The target was NAD(P)H-quinone oxidoreductase subunit J from Nitrososphaerota.

Target sequence: MEKAIANVNKENHVELKEDSNYPLSSELLSSLANNFGDKVGIVYKKEFRSKIMVKPENLVEVALFLRNHHGFDHAESASGTDYPADNEIELNYHLGSYSNTDYYPYIVILSTRVNRDDPKSNSLINIFPSVEYHERETYEMLGVYFLGHPRNERFILPEDWADIPPLRKDFRIKGR

Starting minibinder: MSRMEIDFLRFLRIVADILDRADDDDEDDDEYFERLARRDMNEFLRRYPDSPYPFNFRFRRRN

Here is the predicted structure of the unmutated complex.
Amino acid sequence: MEKAIANVNKENHVELKEDSNYPLSSELLSSLANNFGDKVGIVYKKEFRSKIMVKPENLVEVALFLRNHHGFDHAESASGTDYPADNEIELNYHLGSYSNTDYYPYIVILSTRVNRDDPKSNSLINIFPSVEYHERETYEMLGVYFLGHPRNERFILPEDWADIPPLRKDFRIKGR
Amino acid sequence: MSRMEIDFLRFLRIVADILDRADDDDEDDDEYFERLARRDMNEFLRRYPDSPYPFNFRFRRRN
Repeated sequence: MEKAIANVNKENHVELKEDSNYPLSSELLSSLANNFGDKVGIVYKKEFRSKIMVKPENLVEVALFLRNHHGFDHAESASGTDYPADNEIELNYHLGSYSNTDYYPYIVILSTRVNRDDPKSNSLINIFPSVEYHERETYEMLGVYFLGHPRNERFILPEDWADIPPLRKDFRIKGR
Repeated sequence: MSRMEIDFLRFLRIVADILDRADDDDEDDDEYFERLARRDMNEFLRRYPDSPYPFNFRFRRRN
């Protein structure tokens, strides 16, 4: 318990808020700035991770660029953060690369914010299939609806299940 | 560097981001952020069930 806390704190402590020239982050962020300008905001830059913020309408375009141009071909993790004071929910996609050896230890965090009263975002499942469960969990935990995600649509199942007569044990339709 | 070591370093960077987000949010959500970190830890351990890395996390609170 204490060792795990110390390990995380040591890593965060070692990274200490230094404003230094991190070559991998600088290359990636310069490429994003050159191609997207003000559409991509830099939240932070560190040696082996950076966080960028985009508006929801630019999320898919930037995700495709990261995958196709820089080889960020895998989302290691996706989740949300509730910011009630701002009336927003933030979505965070932690992207890594198995195809670009320069970025093996690197994580770029692609983030966006959606309105808390009508929280909708385009699913990234067709770009990063690995987010399927993570987007579903974010929908269940924070209420964000992911447009185009097949399992979000299945949570409206009472109407879908009304066309299939249920057997005695509600879910015997699949198990017989 | 082995594939397991690469994946573990990425996991640590993801946890660092989760901790940053927990520090930016109100204190009542610590269980949620612990759940996120544990979800990602469990996915790492499914890939590497014999991993020697310790995975005991607790979010710190400042009163």

Every structure and binding outcome here was predicted by computation, and none was measured in an experiment.

In round 1, R21D/Y32F left the binder's predicted hold looser than in the starting design. On the binder's first helix, Arg21 had hydrogen-bonded to target Ser79 and Thr81 and leaned on Asn92. Asp21 found a salt bridge with target Lys51, but put its charge near Glu90. On the second helix, Phe32 lay against target Thr81 and Leu167, having lost the tyrosine's hydrogen bond to the Gly80 backbone. Either replacement could have been costly, and neither was kept.

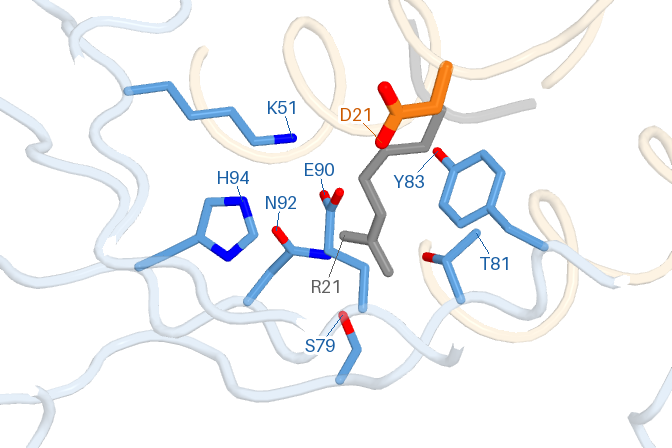
R21D near target Lys51, Ser79, Thr81 and Glu90, with the old side chain gray, the new one orange and target residues blue. The close-ups each come from a single predicted structure, whose polar contacts are dashed; the text goes by what most predictions agree on, which may be fewer bonds.

Round 2 tried R13G/Y32F, and modelled binding dropped. Binder Arg13 had rested against target Phe48, Arg49 and Ile107, whereas glycine only grazed Arg49. Phe32 again lacked the bond to target Gly80, and the binder moved. Two losses sharing Y32F suggested that the hydroxyl was useful, although neither isolated it.

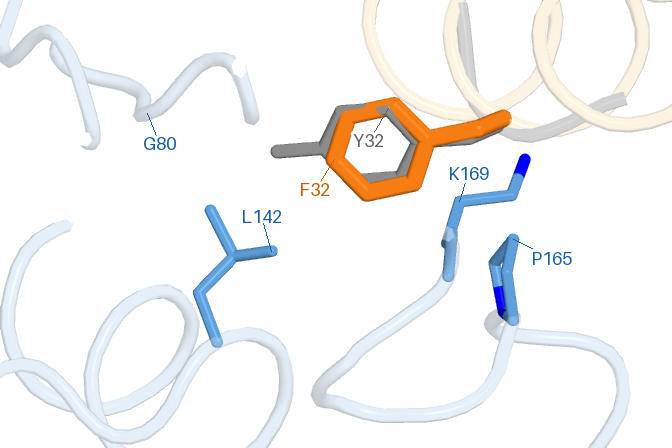
Y32F near target Gly80, Leu142 and Pro165, with the old binder laid onto the new pose.

Swapping in R21M/R47K in round 3 gave a binder predicted to be about as good. Met21 gave up the hydrogen bonds to target Ser79 and Thr81 and merely brushed that patch, while binder position 47 stayed marginal as lysine. Those arginine bonds therefore looked dispensable. The start remained the parent sequence.

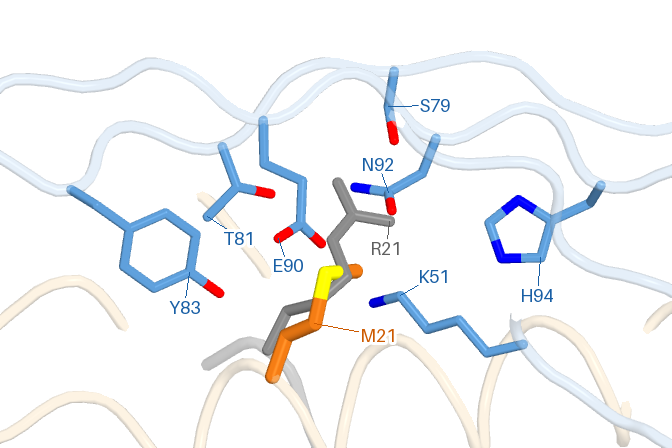
R21M among target Lys51, Ser79, Thr81 and Asn92.

The A16L/F33T/R58K variant of round 4 lost predicted affinity. Leu16, despite its size, made less contact with target Arg49 than alanine had, and Thr33 lost the phenylalanine's packing on target Thr81. Binder position 58 had no lasting contact either way, so I suspected the other two replacements.

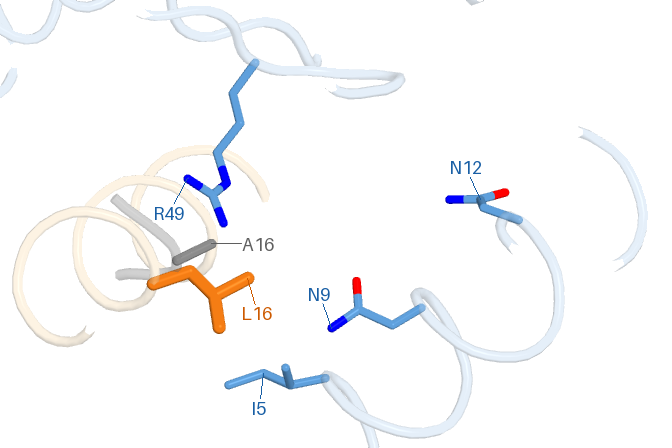
A16L beside target Ile5, Asn9, Asn12 and Arg49.

In round 5, I14V/R35Y had a favorable effect on computed binding and became the parent sequence. Binder Ile14 had sat against target Glu76, Ser77, His94 and Ile107; the smaller valine kept Ser77 and His94. Tyr35 exchanged the arginine's salt bridge to target Glu137 for a hydrogen bond and packed against both Glu137 and Met141. As the binder resettled, its Tyr32 closed onto target Gly80 and its Arg39 onto Glu137. A ring with a polar tip plausibly suited this partly charged, partly greasy patch, though the valine may have shared the credit.

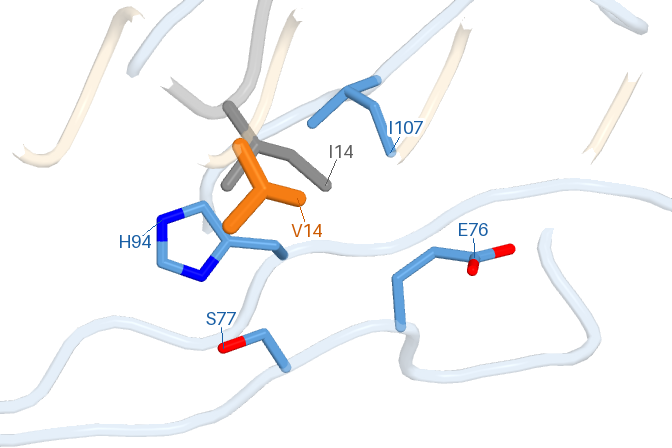
I14V against target Glu76, Ser77, His94 and Ile107.

Round 6, R21M/D40E/N56D, was predicted to bind more tightly than the parent sequence, and all three replacements were carried forward. Met21 again traded hydrogen bonds for glancing contact, Glu40 preserved the aspartate's bond to target Ser77, and Asp56 lost a backbone hydrogen bond to target Ile5. The pose changed, bringing binder Leu9 onto target Pro105 and Val14 onto target Ile107 while other packing, including Val14 against target Ser77, fell away. The replaced residues' own contacts did not explain the gain, which may have come from this reseating.

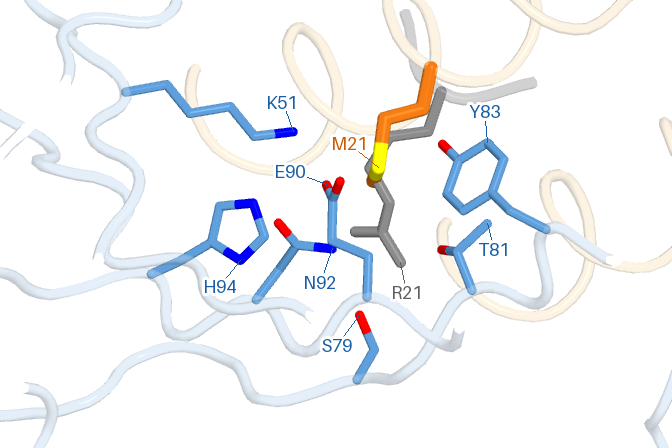
R21M with target Lys51, Thr81, Tyr83, Glu90 and Asn92.

In round 7, R3L/V14T left the predicted hold far looser. Binder Arg3 had lain against target Tyr98, and Val14 against target Glu76, His94 and Ile107, but the variant could not be placed reliably, so there were no new contacts to read. Threonine is nearly the shape of valine, and putting its hydroxyl into a packed site may have been costly; the loss of Arg3 could also have mattered.

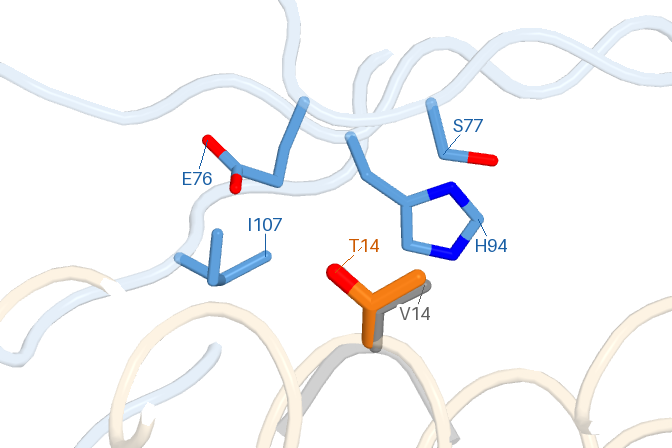
V14T laid onto the earlier design's pose, near target Glu76, Ser77, His94 and Ile107.

Round 8 tried R10H/D29Q, and modelled binding rose, giving a new parent sequence. His10 kept the arginine's packing on target Glu76, Gly96 and Ile107 and its hydrogen bond to the Tyr104 backbone, while letting go of Ser97 and Tyr98. In the binder's loop, Asp29 had touched target Lys169 and paired with Arg172; Gln29 instead bonded to the backbone of target Asp82. The binder shifted, setting its Ile6 against target Tyr98 and its Glu40 near the like charge of Glu76. A compact ring apparently sufficed at position 10, but which replacement brought the gain was unresolved.

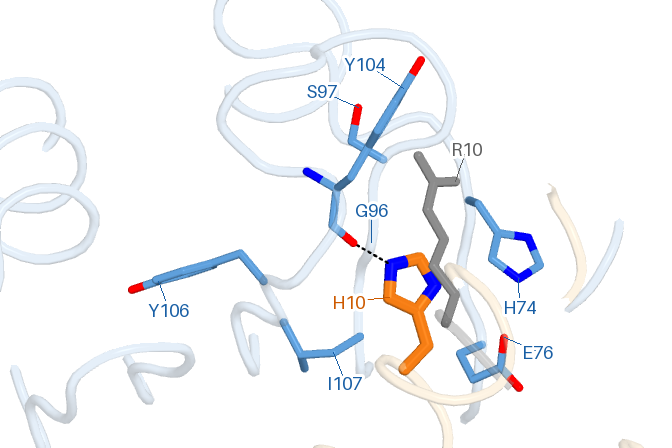
R10H among target Glu76, Gly96, Ser97, Tyr104 and Ile107.

Swapping in A16Q/F55Y in round 9 made an equally good binder, by prediction, and was not retained. Gln16 settled against target Arg49, which alanine now only skimmed, while Tyr55 lost the phenylalanine's contact with target Ala4. These changes may have cancelled, or neither mattered much.

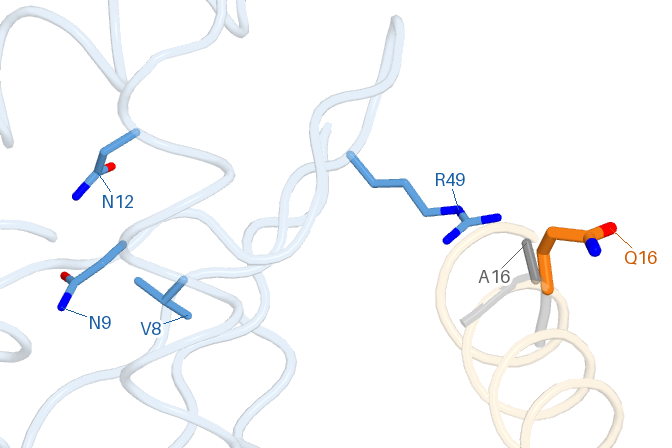
A16Q near target Val8, Asn9, Asn12 and Arg49.

The D28E/F59L variant of round 10 kept its predicted affinity. Neither binder position, 28 in a loop or 59 in the third helix, engaged the target consistently before or after. That fitted a neutral result, even with some movement of the pose, and the parent sequence stood.

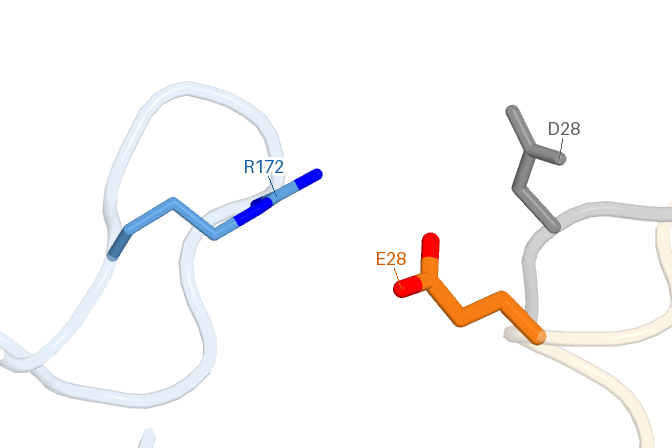
D28E with target Arg172.

In round 11, L19Q/M21F/E31D was strongly unfavorable for computed binding. Phe21 lost even the methionine's light contacts, and in the altered pose binder Tyr32 no longer packed against target Gly80. Binder positions 19 and 31 had no stable target contact in either design. The rigid ring may have fitted poorly, or Gln19 and Asp31 may have unsettled the binder's own helices; the contacts alone did not account for so large a fall.

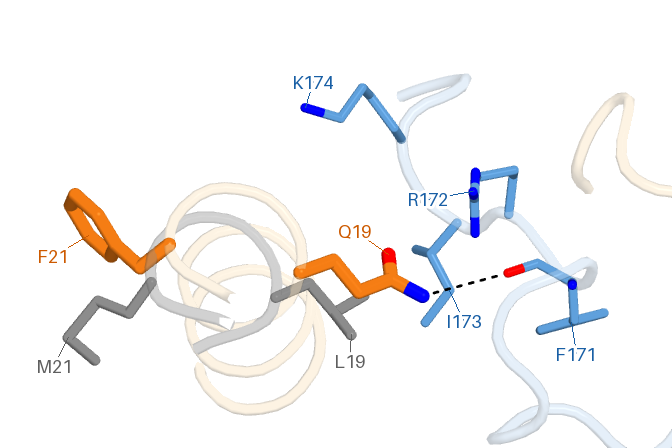
M21F and L19Q with target Phe171, Arg172, Ile173 and Lys174, the old binder laid onto the new pose.

Round 12, Y32L/L36K, was predicted to bind far more loosely than the parent sequence. Binder Tyr32 had both packed on target Gly80 and bonded to its backbone, and Leu36, a helical turn along, had covered target Ser79. Neither new side chain held a contact, and the binder moved. Leucine could not supply the tyrosine's hydrogen bond, and lysine probably resisted burial against this strand.

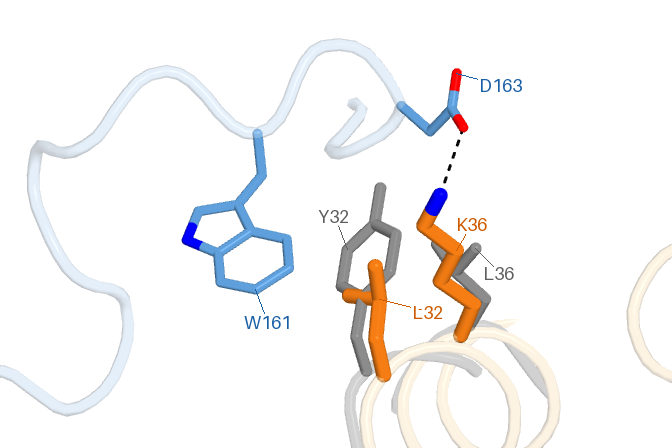
Y32L and L36K with target Trp161 and Asp163, the old binder laid onto the new pose.

In round 13, E34D/R60F left the predicted hold as it was, and the parent sequence was unchanged. Shortening binder Glu34 removed only a faint contact with target Ile173, and binder position 60 stayed out of the interface. There seemed to be little at stake at either site.

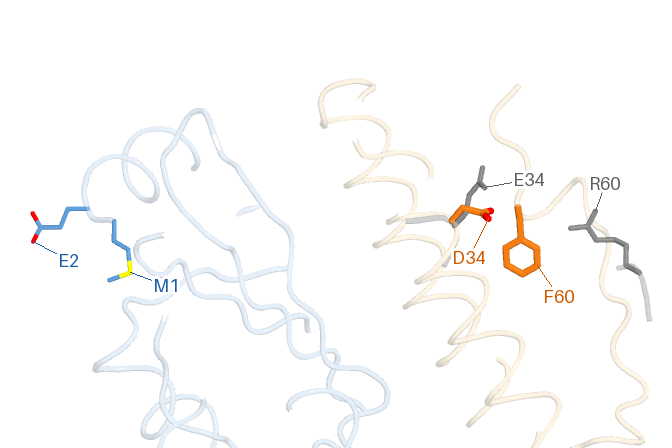
E34D and R60F with target Met1 and Glu2.

Round 14 tried R3Y/R38W, and modelled binding fell. Tyr3 lay against target Tyr98 as the arginine had, and binder position 38 made no persistent contact as either residue. The pose shifted, but the contacts offered no clear explanation. Both replacements removed positive charge, which might have disturbed interactions within the binder.

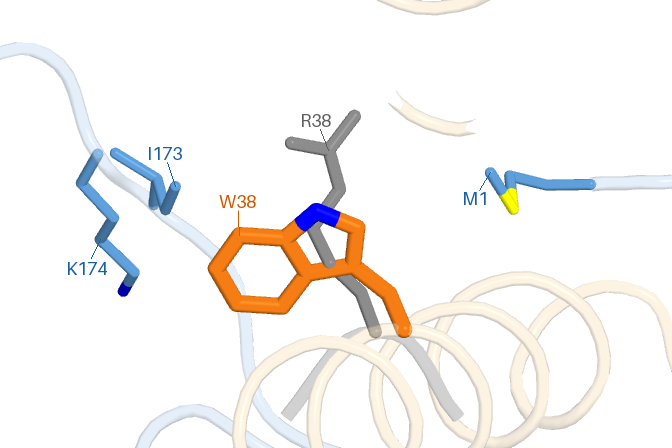
R38W with target Met1, Ile173 and Lys174.

Swapping in D25P/Y35E in round 15 produced a weaker predicted binder. Glu35 lost the tyrosine's hydrogen bond to target Glu137 along with its packing there and on Met141, and a carboxylate would be expected to avoid that glutamate. Pro25 gave up only a slight touch on target Tyr83. Position 35 seemed the likelier cause, though proline could have reshaped the binder's loop.

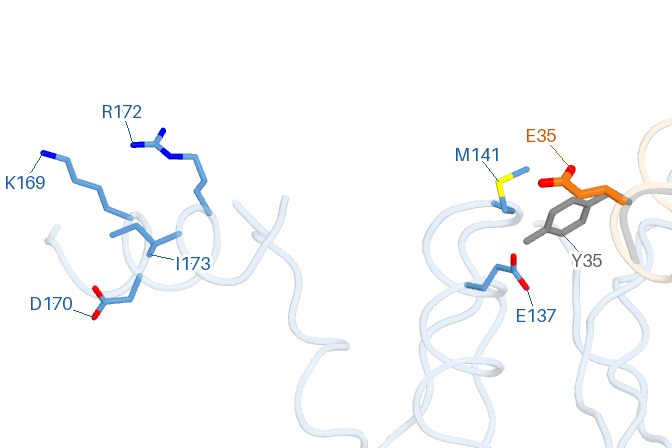
Y35E near target Glu137, Met141 and Lys169.

The D20Y/R47I variant of round 16 held on to its predicted affinity but was not adopted. Binder Asp20 had formed a salt bridge with target Arg49, and Arg47 another with target Glu76. Both disappeared, with Tyr20 now lying against target Tyr44 and Ile47 disengaged. Either those bridges were worth little, as is common for exposed ion pairs, or the aromatic contact made up the difference.

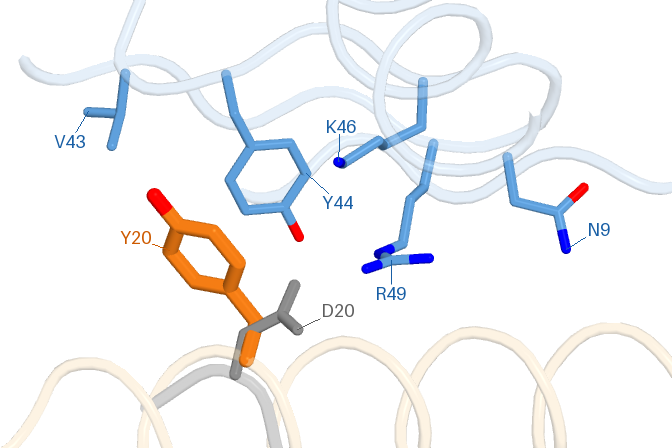
D20Y near target Tyr44, Lys46 and Arg49.

In round 17, I6V/F33S had a strongly unfavorable effect on computed binding. Binder Ile6 had packed against target Tyr98 and Tyr104, and Phe33 against target Thr81. No trustworthy pose emerged for the variant, so I could only infer that trimming nonpolar bulk from both helices was too much. As in round 4, a small polar residue at position 33 accompanied a loss.

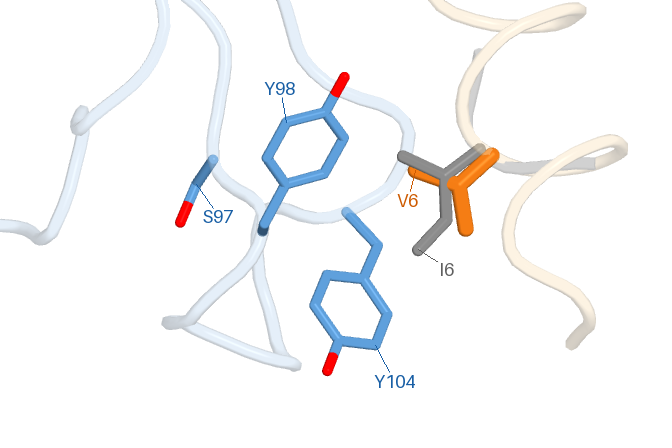
I6V laid onto the earlier design's pose, beside target Ser97, Tyr98 and Tyr104.

Round 18, I6A/A37F, was predicted to bind more loosely than the parent sequence. Ala6 lost target Tyr98 and scarcely reached Tyr104, while Phe37, like the alanine before it, found no regular partner on the target. Lost packing at position 6 was the simplest reading. Since this deeper cut did less harm than round 17, Ser33 had probably contributed there.

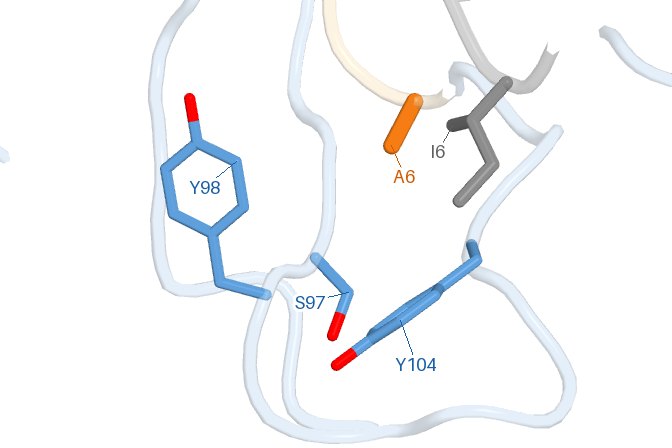
I6A beside target Ser97, Tyr98 and Tyr104.

In round 19, I6L/L36A left the predicted hold far looser. Leu6 still lay against target Tyr98 and Tyr104, but Ala36 no longer reached target Ser79, and the pose changed. Together with round 12, this pointed to binder Leu36 as an important support, although it was never replaced alone.

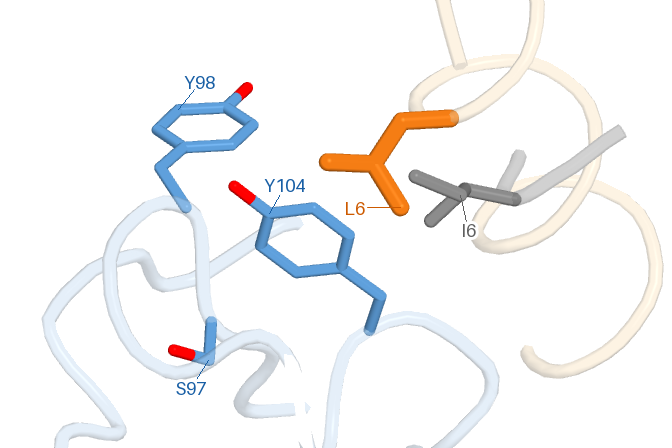
I6L beside target Ser97, Tyr98 and Tyr104.

The best design overall came from round 8. It carried R10H/I14V/R21M/D29Q/R35Y/D40E/N56D and was predicted to bind far better than the start, with a confidently modelled interface.

Final sequence: MSRMEIDFLHFLRVVADILDMADDDDEDQDEYFEYLARREMNEFLRRYPDSPYPFDFRFRRRN

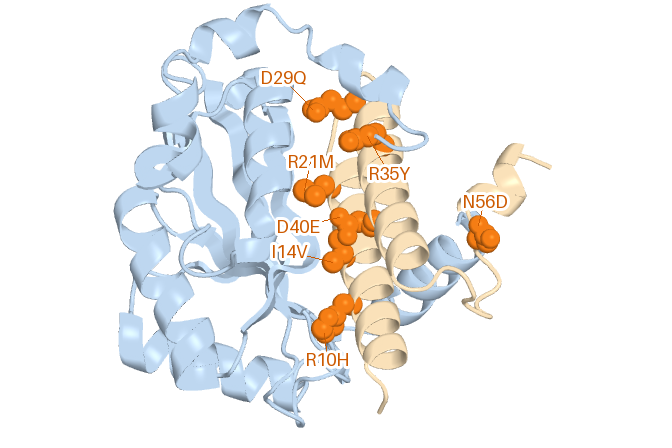
The whole final complex, with the target pale blue, the binder pale orange and side chains that differ from the start as orange spheres.

The predictions favored two binder helices lying against the target's strands and neighboring loops. On the first, they favored a sizeable aliphatic residue at position 6 against target Tyr98 and Tyr104, and a nonpolar one such as valine at 14 against target His94. Binder His10 and Arg13 combined packing on target Ile107 with hydrogen bonds to the adjacent loop's backbone. On the second helix, the preferred set was Tyr32, Phe33 and Leu36 over target Gly80, Thr81 and Ser79 respectively, with Tyr35 spanning target Glu137 and Met141, and Gln29 in the preceding loop reaching target Asp82. Binder Asp17, Arg39 and Glu43 supplied further hydrogen bonds but were never varied, and either acid at 40 could bond to target Ser77.

Predicted binding tolerated methionine at binder position 21, the joint loss of the salt bridges at 20 and 47, and several replacements away from the interface. It suffered in variants that shrank positions 6, 13, 33 or 36, removed the Tyr32 hydroxyl, replaced Arg3, made 14 polar, put phenylalanine at 21, or placed an acid at 21 or 35, near the target's glutamates. Because the replacements always came in groups, each preference remained an inference, but together they favored preserving close packing and hydrogen bonds to the target's backbone over collecting salt bridges.